Client: The target is an Activator of Hsp90 ATPase homologue 1/2-like C-terminal domain-containing protein from Bacteroidota: MTQIQVTANIQASIQQVWDCWTQAEHVKHWNFASEDWHCPEAQNTLKEGKEFHYTMAAKDGSFSFDFWGTFTQIDPLKNLEITLGDGRRVSVQFVTEGEGVWVKESFEPESQNPEEMQKMGWQMILDNFKKYVESIS

The starting minibinder is: NFRELKKKLDYLYKIFQKLVKSGKATPESIEKIREEANEALTEIFEEYEEAKGSSSPESKEKEEEAEKYLKKYFMPQFKIEDIFEQIQRKENR

Backbone model:
């Protein structure tokens, strides 16, 4: 199964980037692609074998659902491995480079949408993460 | 022609909500909605990709409009079937 990668360079410390990715109170501010959506509730236990559950909802009230998965490997400040609720695997690498951090997110595509459309959507959320982290750093 | 695709997506999502609220959502009805929504979204995405290949002002306006609708209607991390299963779990509890 081919994985798709999206990347962003975040001008913040590795600790800030890691905290914003892994702490539920931060996740609520960035885990959506556009201002038509929001993340009103989030919870996780950042430990191997434990789950995260992030509510993603359209602001007009048309949809609400649980984006969830299991942390399968945690290497603090460097790497997260995740299995999503539908079984797709996700890997997130954090690579410090100078004053910034490259976040490299690799995911298994689902079969219902074109892969380039999926890539665009995952990149939009990652770009929103970059915007959020840099706004509080 | 994004106006027609937007109307179709709004209609499909409204029908989806009604089926769930009434308890009439079935795997078959959800699959039909998914197929039609994916068709509309894919068409918008194709227009987006075509527009990105050109630098004309008209192409930039089309690109921005397509991106707006993709951001509104496409949730890349989820499948509609997963949303349906979560809603059924809440109703069965």

Where does it sit?

Consultant: Its three helices, chiefly the third, cover the target's strand residues F63, F65 and F67, loop residues W37, D86, Q112 and N113, and a helix bearing M117 and M120. All structures and outcomes here are model predictions, not experimental findings.

Client: The first mutation is L70W, in binder helix 3, where leucine touches target M120.

Consultant: It underperforms the start in silico. Tryptophan also reaches target M117, G121 and M124, but the pose shifts and binder K71 loses a hydrogen bond. The ring may be too bulky.

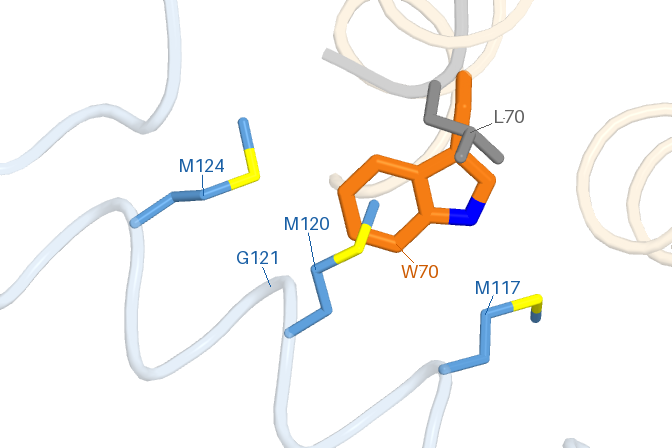
L70W beside target M117, M120, G121 and M124, with the old side chain gray, the new orange and the target blue. Dashes in these pictures mark polar contacts in a single prediction; the text goes by what most predictions agree on, which may be fewer bonds.

Client: What about F78Q? This helix 3 phenylalanine lies against target F65 and F67.

Consultant: Predicted affinity is about unchanged, so the start remains the current lead. Glutamine keeps only target F65, but new polar contacts elsewhere may compensate.

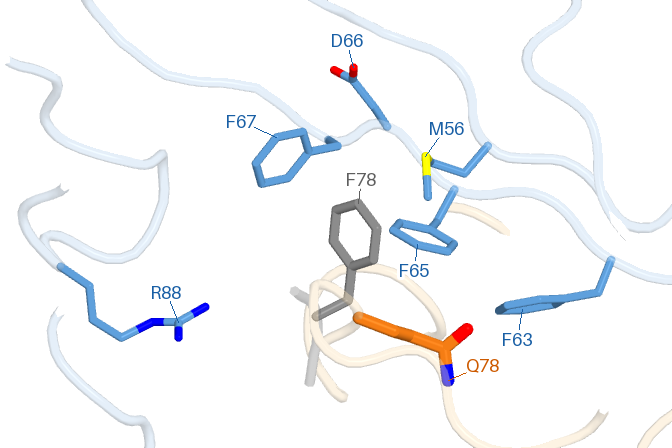
F78Q near target F63, F65 and F67.

Client: In helix 2, N38S replaces an asparagine that grazes target Q112 and N113.

Consultant: The modelled interface improves, making this the current lead. Serine hydrogen-bonds to target N113 and the Q112 backbone. Its short hydroxyl-bearing side chain probably fits this polar loop better.

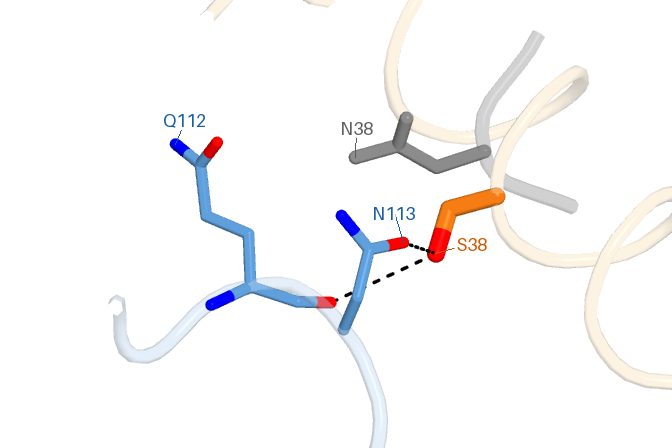
N38S with target Q112 and N113.

Client: And D82R? That helix 3 aspartate sits near target D86, another negative charge.

Consultant: Predicted affinity rises, and the mutation is carried forward. The pose shifts, and arginine forms a salt bridge with target D86, despite the positive R88 nearby. Relieving the acid-acid repulsion likely helps.

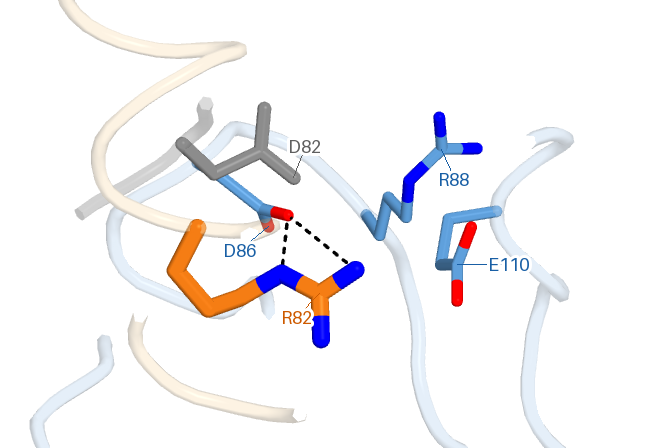
D82R near target D86, R88 and E110, with the old binder laid onto the new pose.

Client: Next is E35L+F45Y+Q77D. Binder E35 brushes target Q112, F45 covers E116, M117 and M120, and Q77 touches N113.

Consultant: This is predicted to be severely damaging. The pose moves, leucine finds no steady partner, and tyrosine keeps the old contacts. Aspartate pairs with target R88 but approaches D86, possibly restoring repulsion, though no single mutation can be blamed.

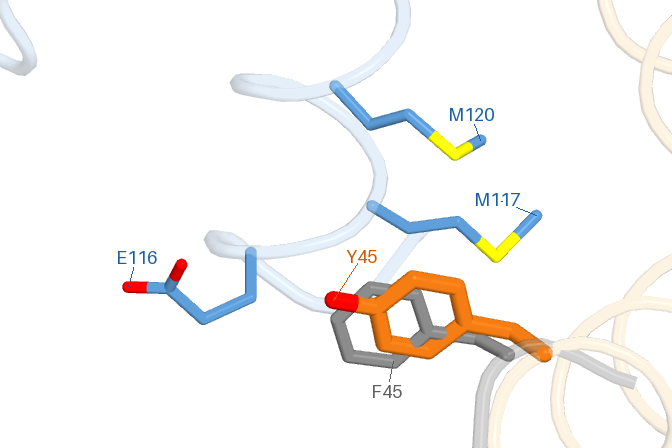
F45Y with target E116, M117 and M120.

Client: How does F78M fare? In the current lead, the ring contacts target F67 and W122.

Consultant: It is less likely to bind, by the model. Methionine retains only target W122. Lost aromatic packing may matter, but glutamine was tolerated in the starting design, so a ring is not always required.

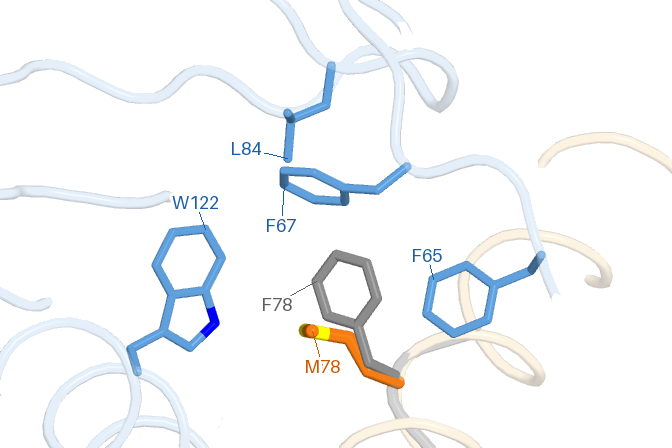
F78M among target F65, F67, L84 and W122.

Client: Take L70N+F78M+R89K. Binder L70 touches target M120, F78 meets F67 and W122, and R89 hydrogen-bonds to the D86 backbone.

Consultant: The modelled interface deteriorates. Asparagine meets target M120 and M124, methionine meets F65 and F67, and lysine loses the hydrogen bond, only skimming G85. F78M underperforms alone, so the others' roles are unclear.

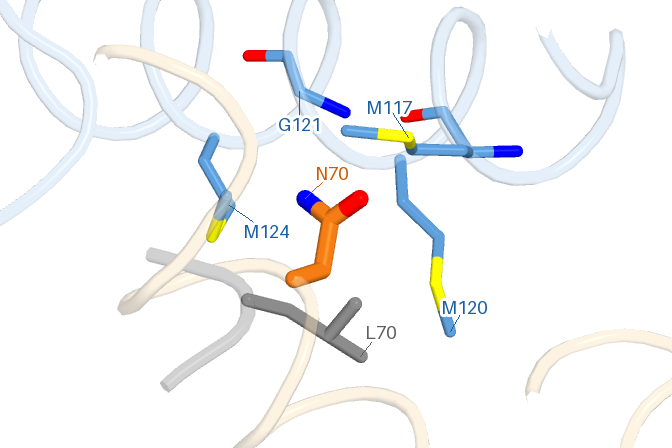
L70N near target M117, M120, G121 and M124.

Client: F16L changes a helix 1 residue resting on target F63.

Consultant: Predicted affinity falls sharply. Leucine still reaches target F63, but binder Q17 loses a backbone hydrogen bond and E85 a salt bridge. The larger ring may help hold the binder in position.

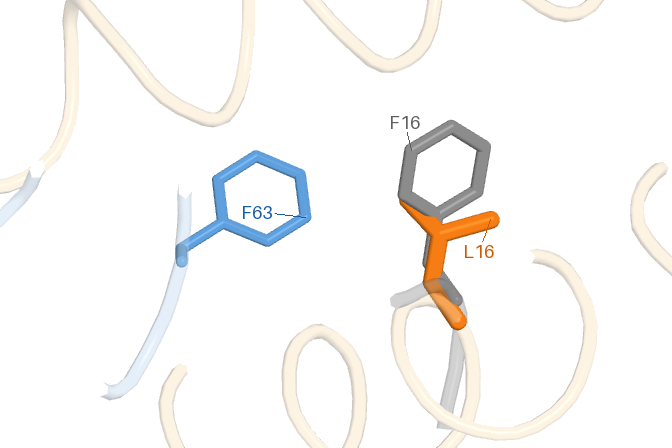
F16L beside target F63.

Client: What of E85D, in helix 3, where glutamate forms a salt bridge with target R88?

Consultant: It is predicted to be tolerated, without displacing the current lead. Aspartate keeps the bridge but sits near target D86. Preserving the charge seems sufficient.

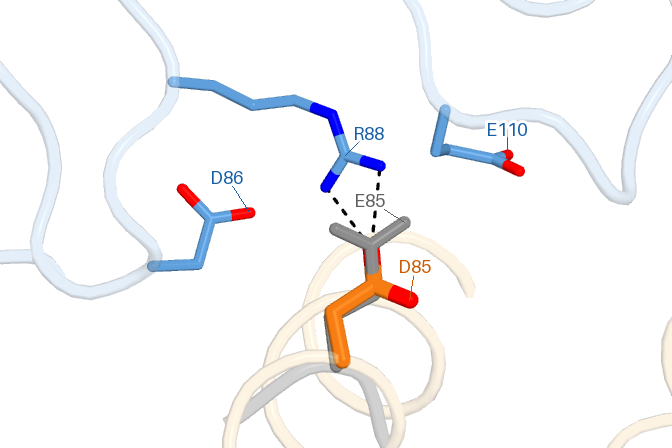
E85D with target D86, R88 and E110.

Client: L70S returns to the leucine on target M120.

Consultant: It performs about equally in silico and is not kept. The pose shifts, and serine touches target M117 and M120. This position apparently accepts shrinking more readily than added bulk.

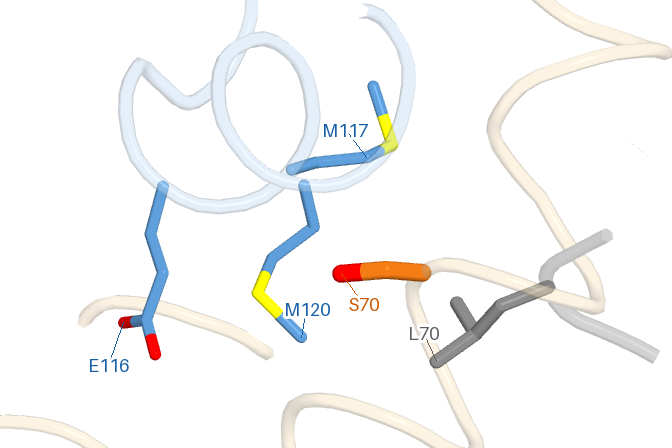
L70S beside target E116, M117 and M120.

Client: Consider R34L+K79A+E81H. Binder R34 hydrogen-bonds to target Q112, K79 lies on F63 and F65, and E81 touches Q112 and the similarly charged E110.

Consultant: The combination is predicted to be advantageous and becomes the current lead. In a shifted pose, leucine has no steady contact, alanine nestles against target W37, F63 and F65, and histidine keeps E110 and Q112 without the repulsion. Removing charge beside aromatics and an acid plausibly helps, but the contributions cannot be separated.

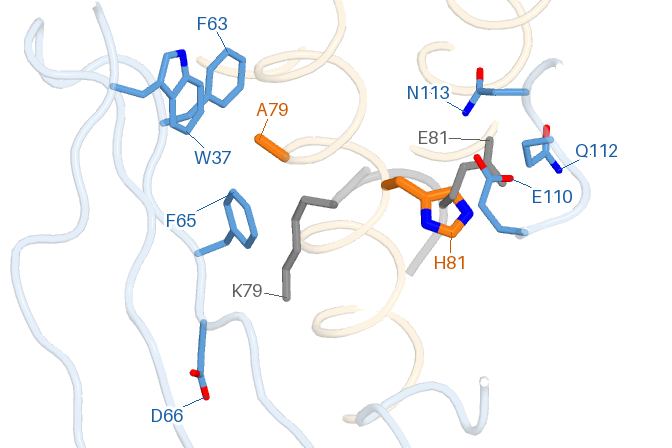
K79A+E81H among target W37, F63, F65, E110 and Q112.

Client: Now Q17R+L41F+F78M. Binder Q17 touches target S62 and F63, L41 meets M117, and F78 contacts M56, F65 and F67.

Consultant: This design underperforms in silico. Arginine keeps the same partners, phenylalanine adds target N113 and P114, and methionine keeps only F65. Binder S38 also loses its hydrogen bond, so several causes are possible.

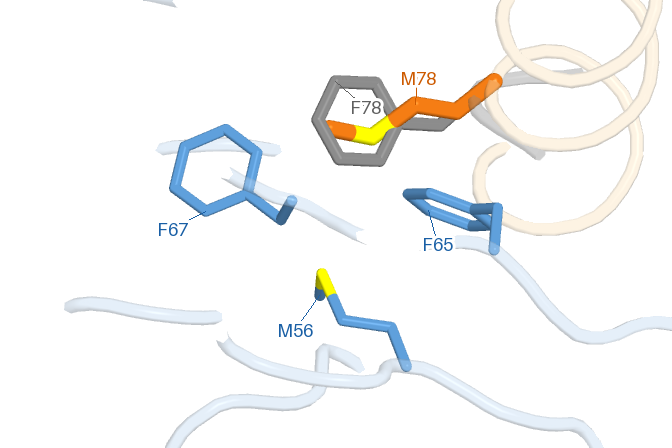
F78M with target M56, F65 and F67.

Client: And L41F alone, replacing the helix 2 leucine on target M117?

Consultant: Predicted affinity falls. The ring reaches target N113, while binder S38 and Q77 lose hold of that residue, as in the previous design. Phenylalanine probably crowds the loop.

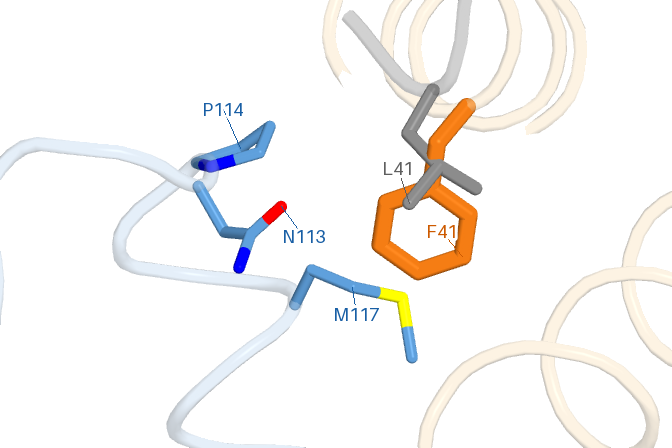
L41F near target N113, P114 and M117.

Client: A79M alters the alanine facing target W37, F63 and F65.

Consultant: It is far less likely to bind, by the model. Methionine has the same partners, but binder I80 loses target F63. In this pose, there seems to be little room for a longer side chain.

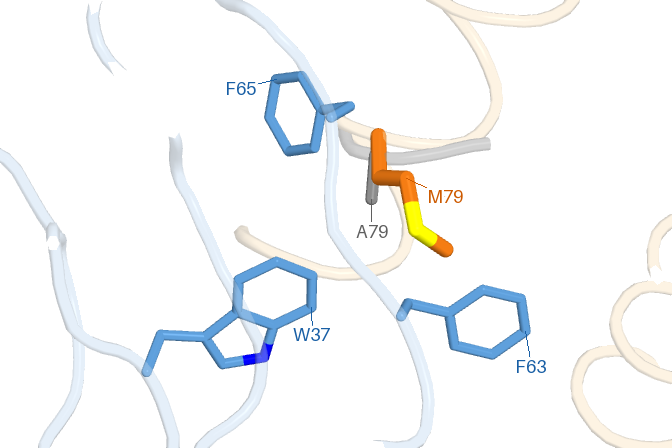
A79M with target W37, F63 and F65.

Client: What happens with S38H, where serine hydrogen-bonds to target N113?

Consultant: The modelled interface holds roughly level, and serine stays. Histidine bonds to the target's Q112 backbone instead, suggesting that either can anchor this loop.

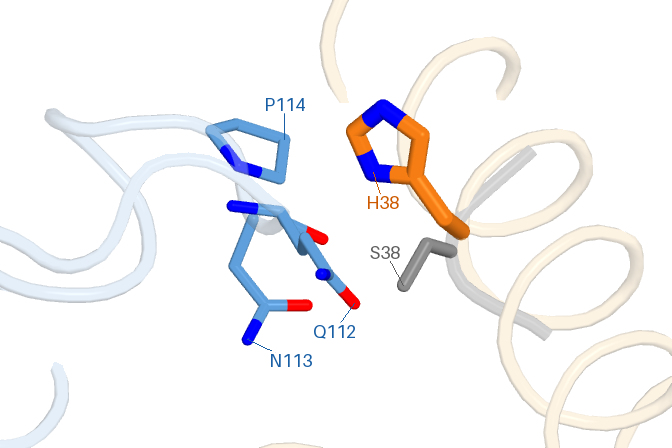
S38H beside target Q112, N113 and P114.

Client: In helix 3, M75F replaces a methionine touching target A33, W37 and M56.

Consultant: The modelled interface deteriorates markedly. Phenylalanine adds target F32 and I125, yet binder F74 loses A33 and A79 loses W37. The rigid ring may push its neighbours away where flexible methionine fits.

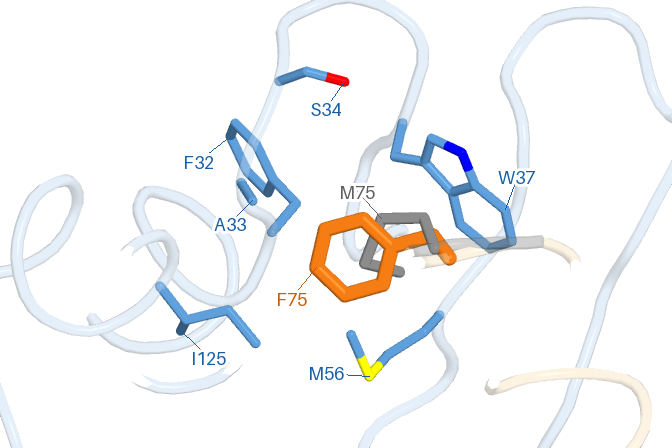
M75F among target F32, A33, W37, M56 and I125.

Client: Then F45Y+K71Q+H81F. Binder F45 meets target P114 and E116, K71 meets M124, and H81 meets E110 and Q112.

Consultant: The set is predicted to be damaging. Tyrosine and glutamine keep their partners, while phenylalanine loses target Q112. These small changes do not clearly explain the result.

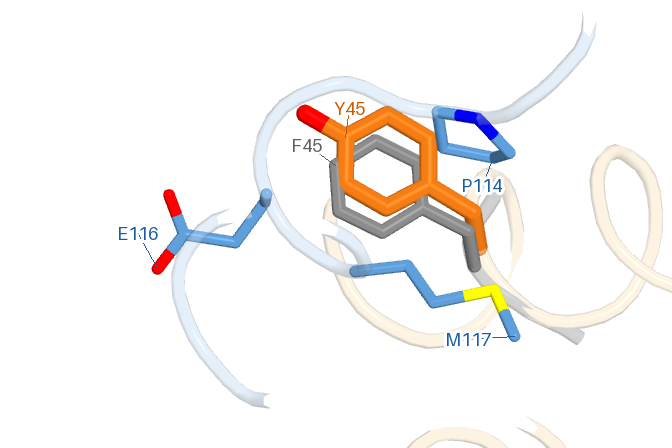
F45Y with target P114, E116 and M117.

Client: How about R82L? Arginine lies on target F65 and pairs with D86, near R88.

Consultant: Predicted affinity hardly moves, so arginine stays. Leucine touches target F65 and D86 without a salt bridge, suggesting that the earlier gain owes more to removing aspartate than to adding positive charge.

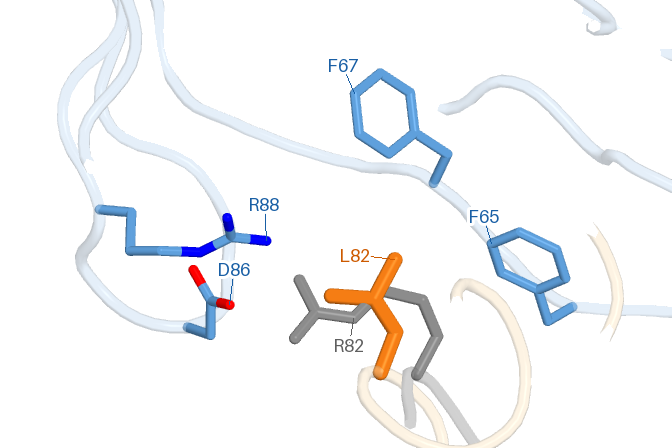
R82L near target F65, F67, D86 and R88.

Client: Which design is best overall?

Consultant: R34L+N38S+K79A+E81H+D82R, which far outperforms the start in silico and has a confidently predicted interface: NFRELKKKLDYLYKIFQKLVKSGKATPESIEKILEEASEALTEIFEEYEEAKGSSSPESKEKEEEAEKYLKKYFMPQFAIHRIFEQIQRKENR

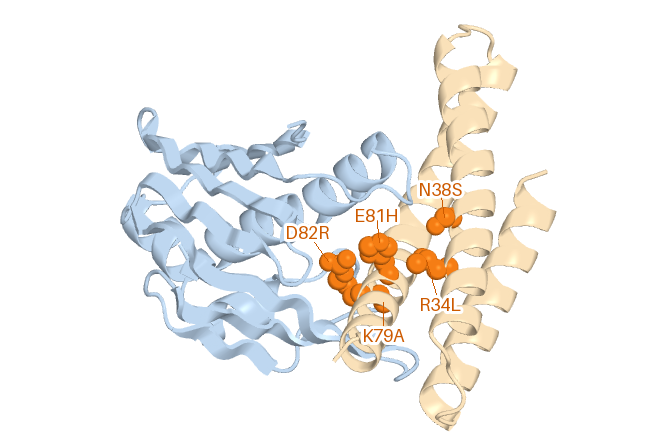
The final complex, with the target pale blue, the binder pale orange and the changed side chains as orange spheres.

Client: What does this target want from a binder?

Consultant: The predictions favor closely fitted hydrophobic side chains over the target's W37, M56, F63, F65 and F67: phenylalanine at binder position 16, flexible methionine at 75, small alanine at 79, and phenylalanine over methionine at 78. Beside target M117 and M120, they favor leucine at binder position 41 and leucine or serine at 70.

At the polar edge, they favor serine or histidine at binder position 38 to hydrogen-bond with the target's Q112 and N113 loop, and arginine or leucine at 82 facing target D86. Histidine at binder position 81 also fits, though its evidence comes only from combined mutations.

They argue against an acid at binder position 82, a smaller residue at 16, and extra bulk at 41, 70, 75 or 79, even when that bulk reaches more of the target.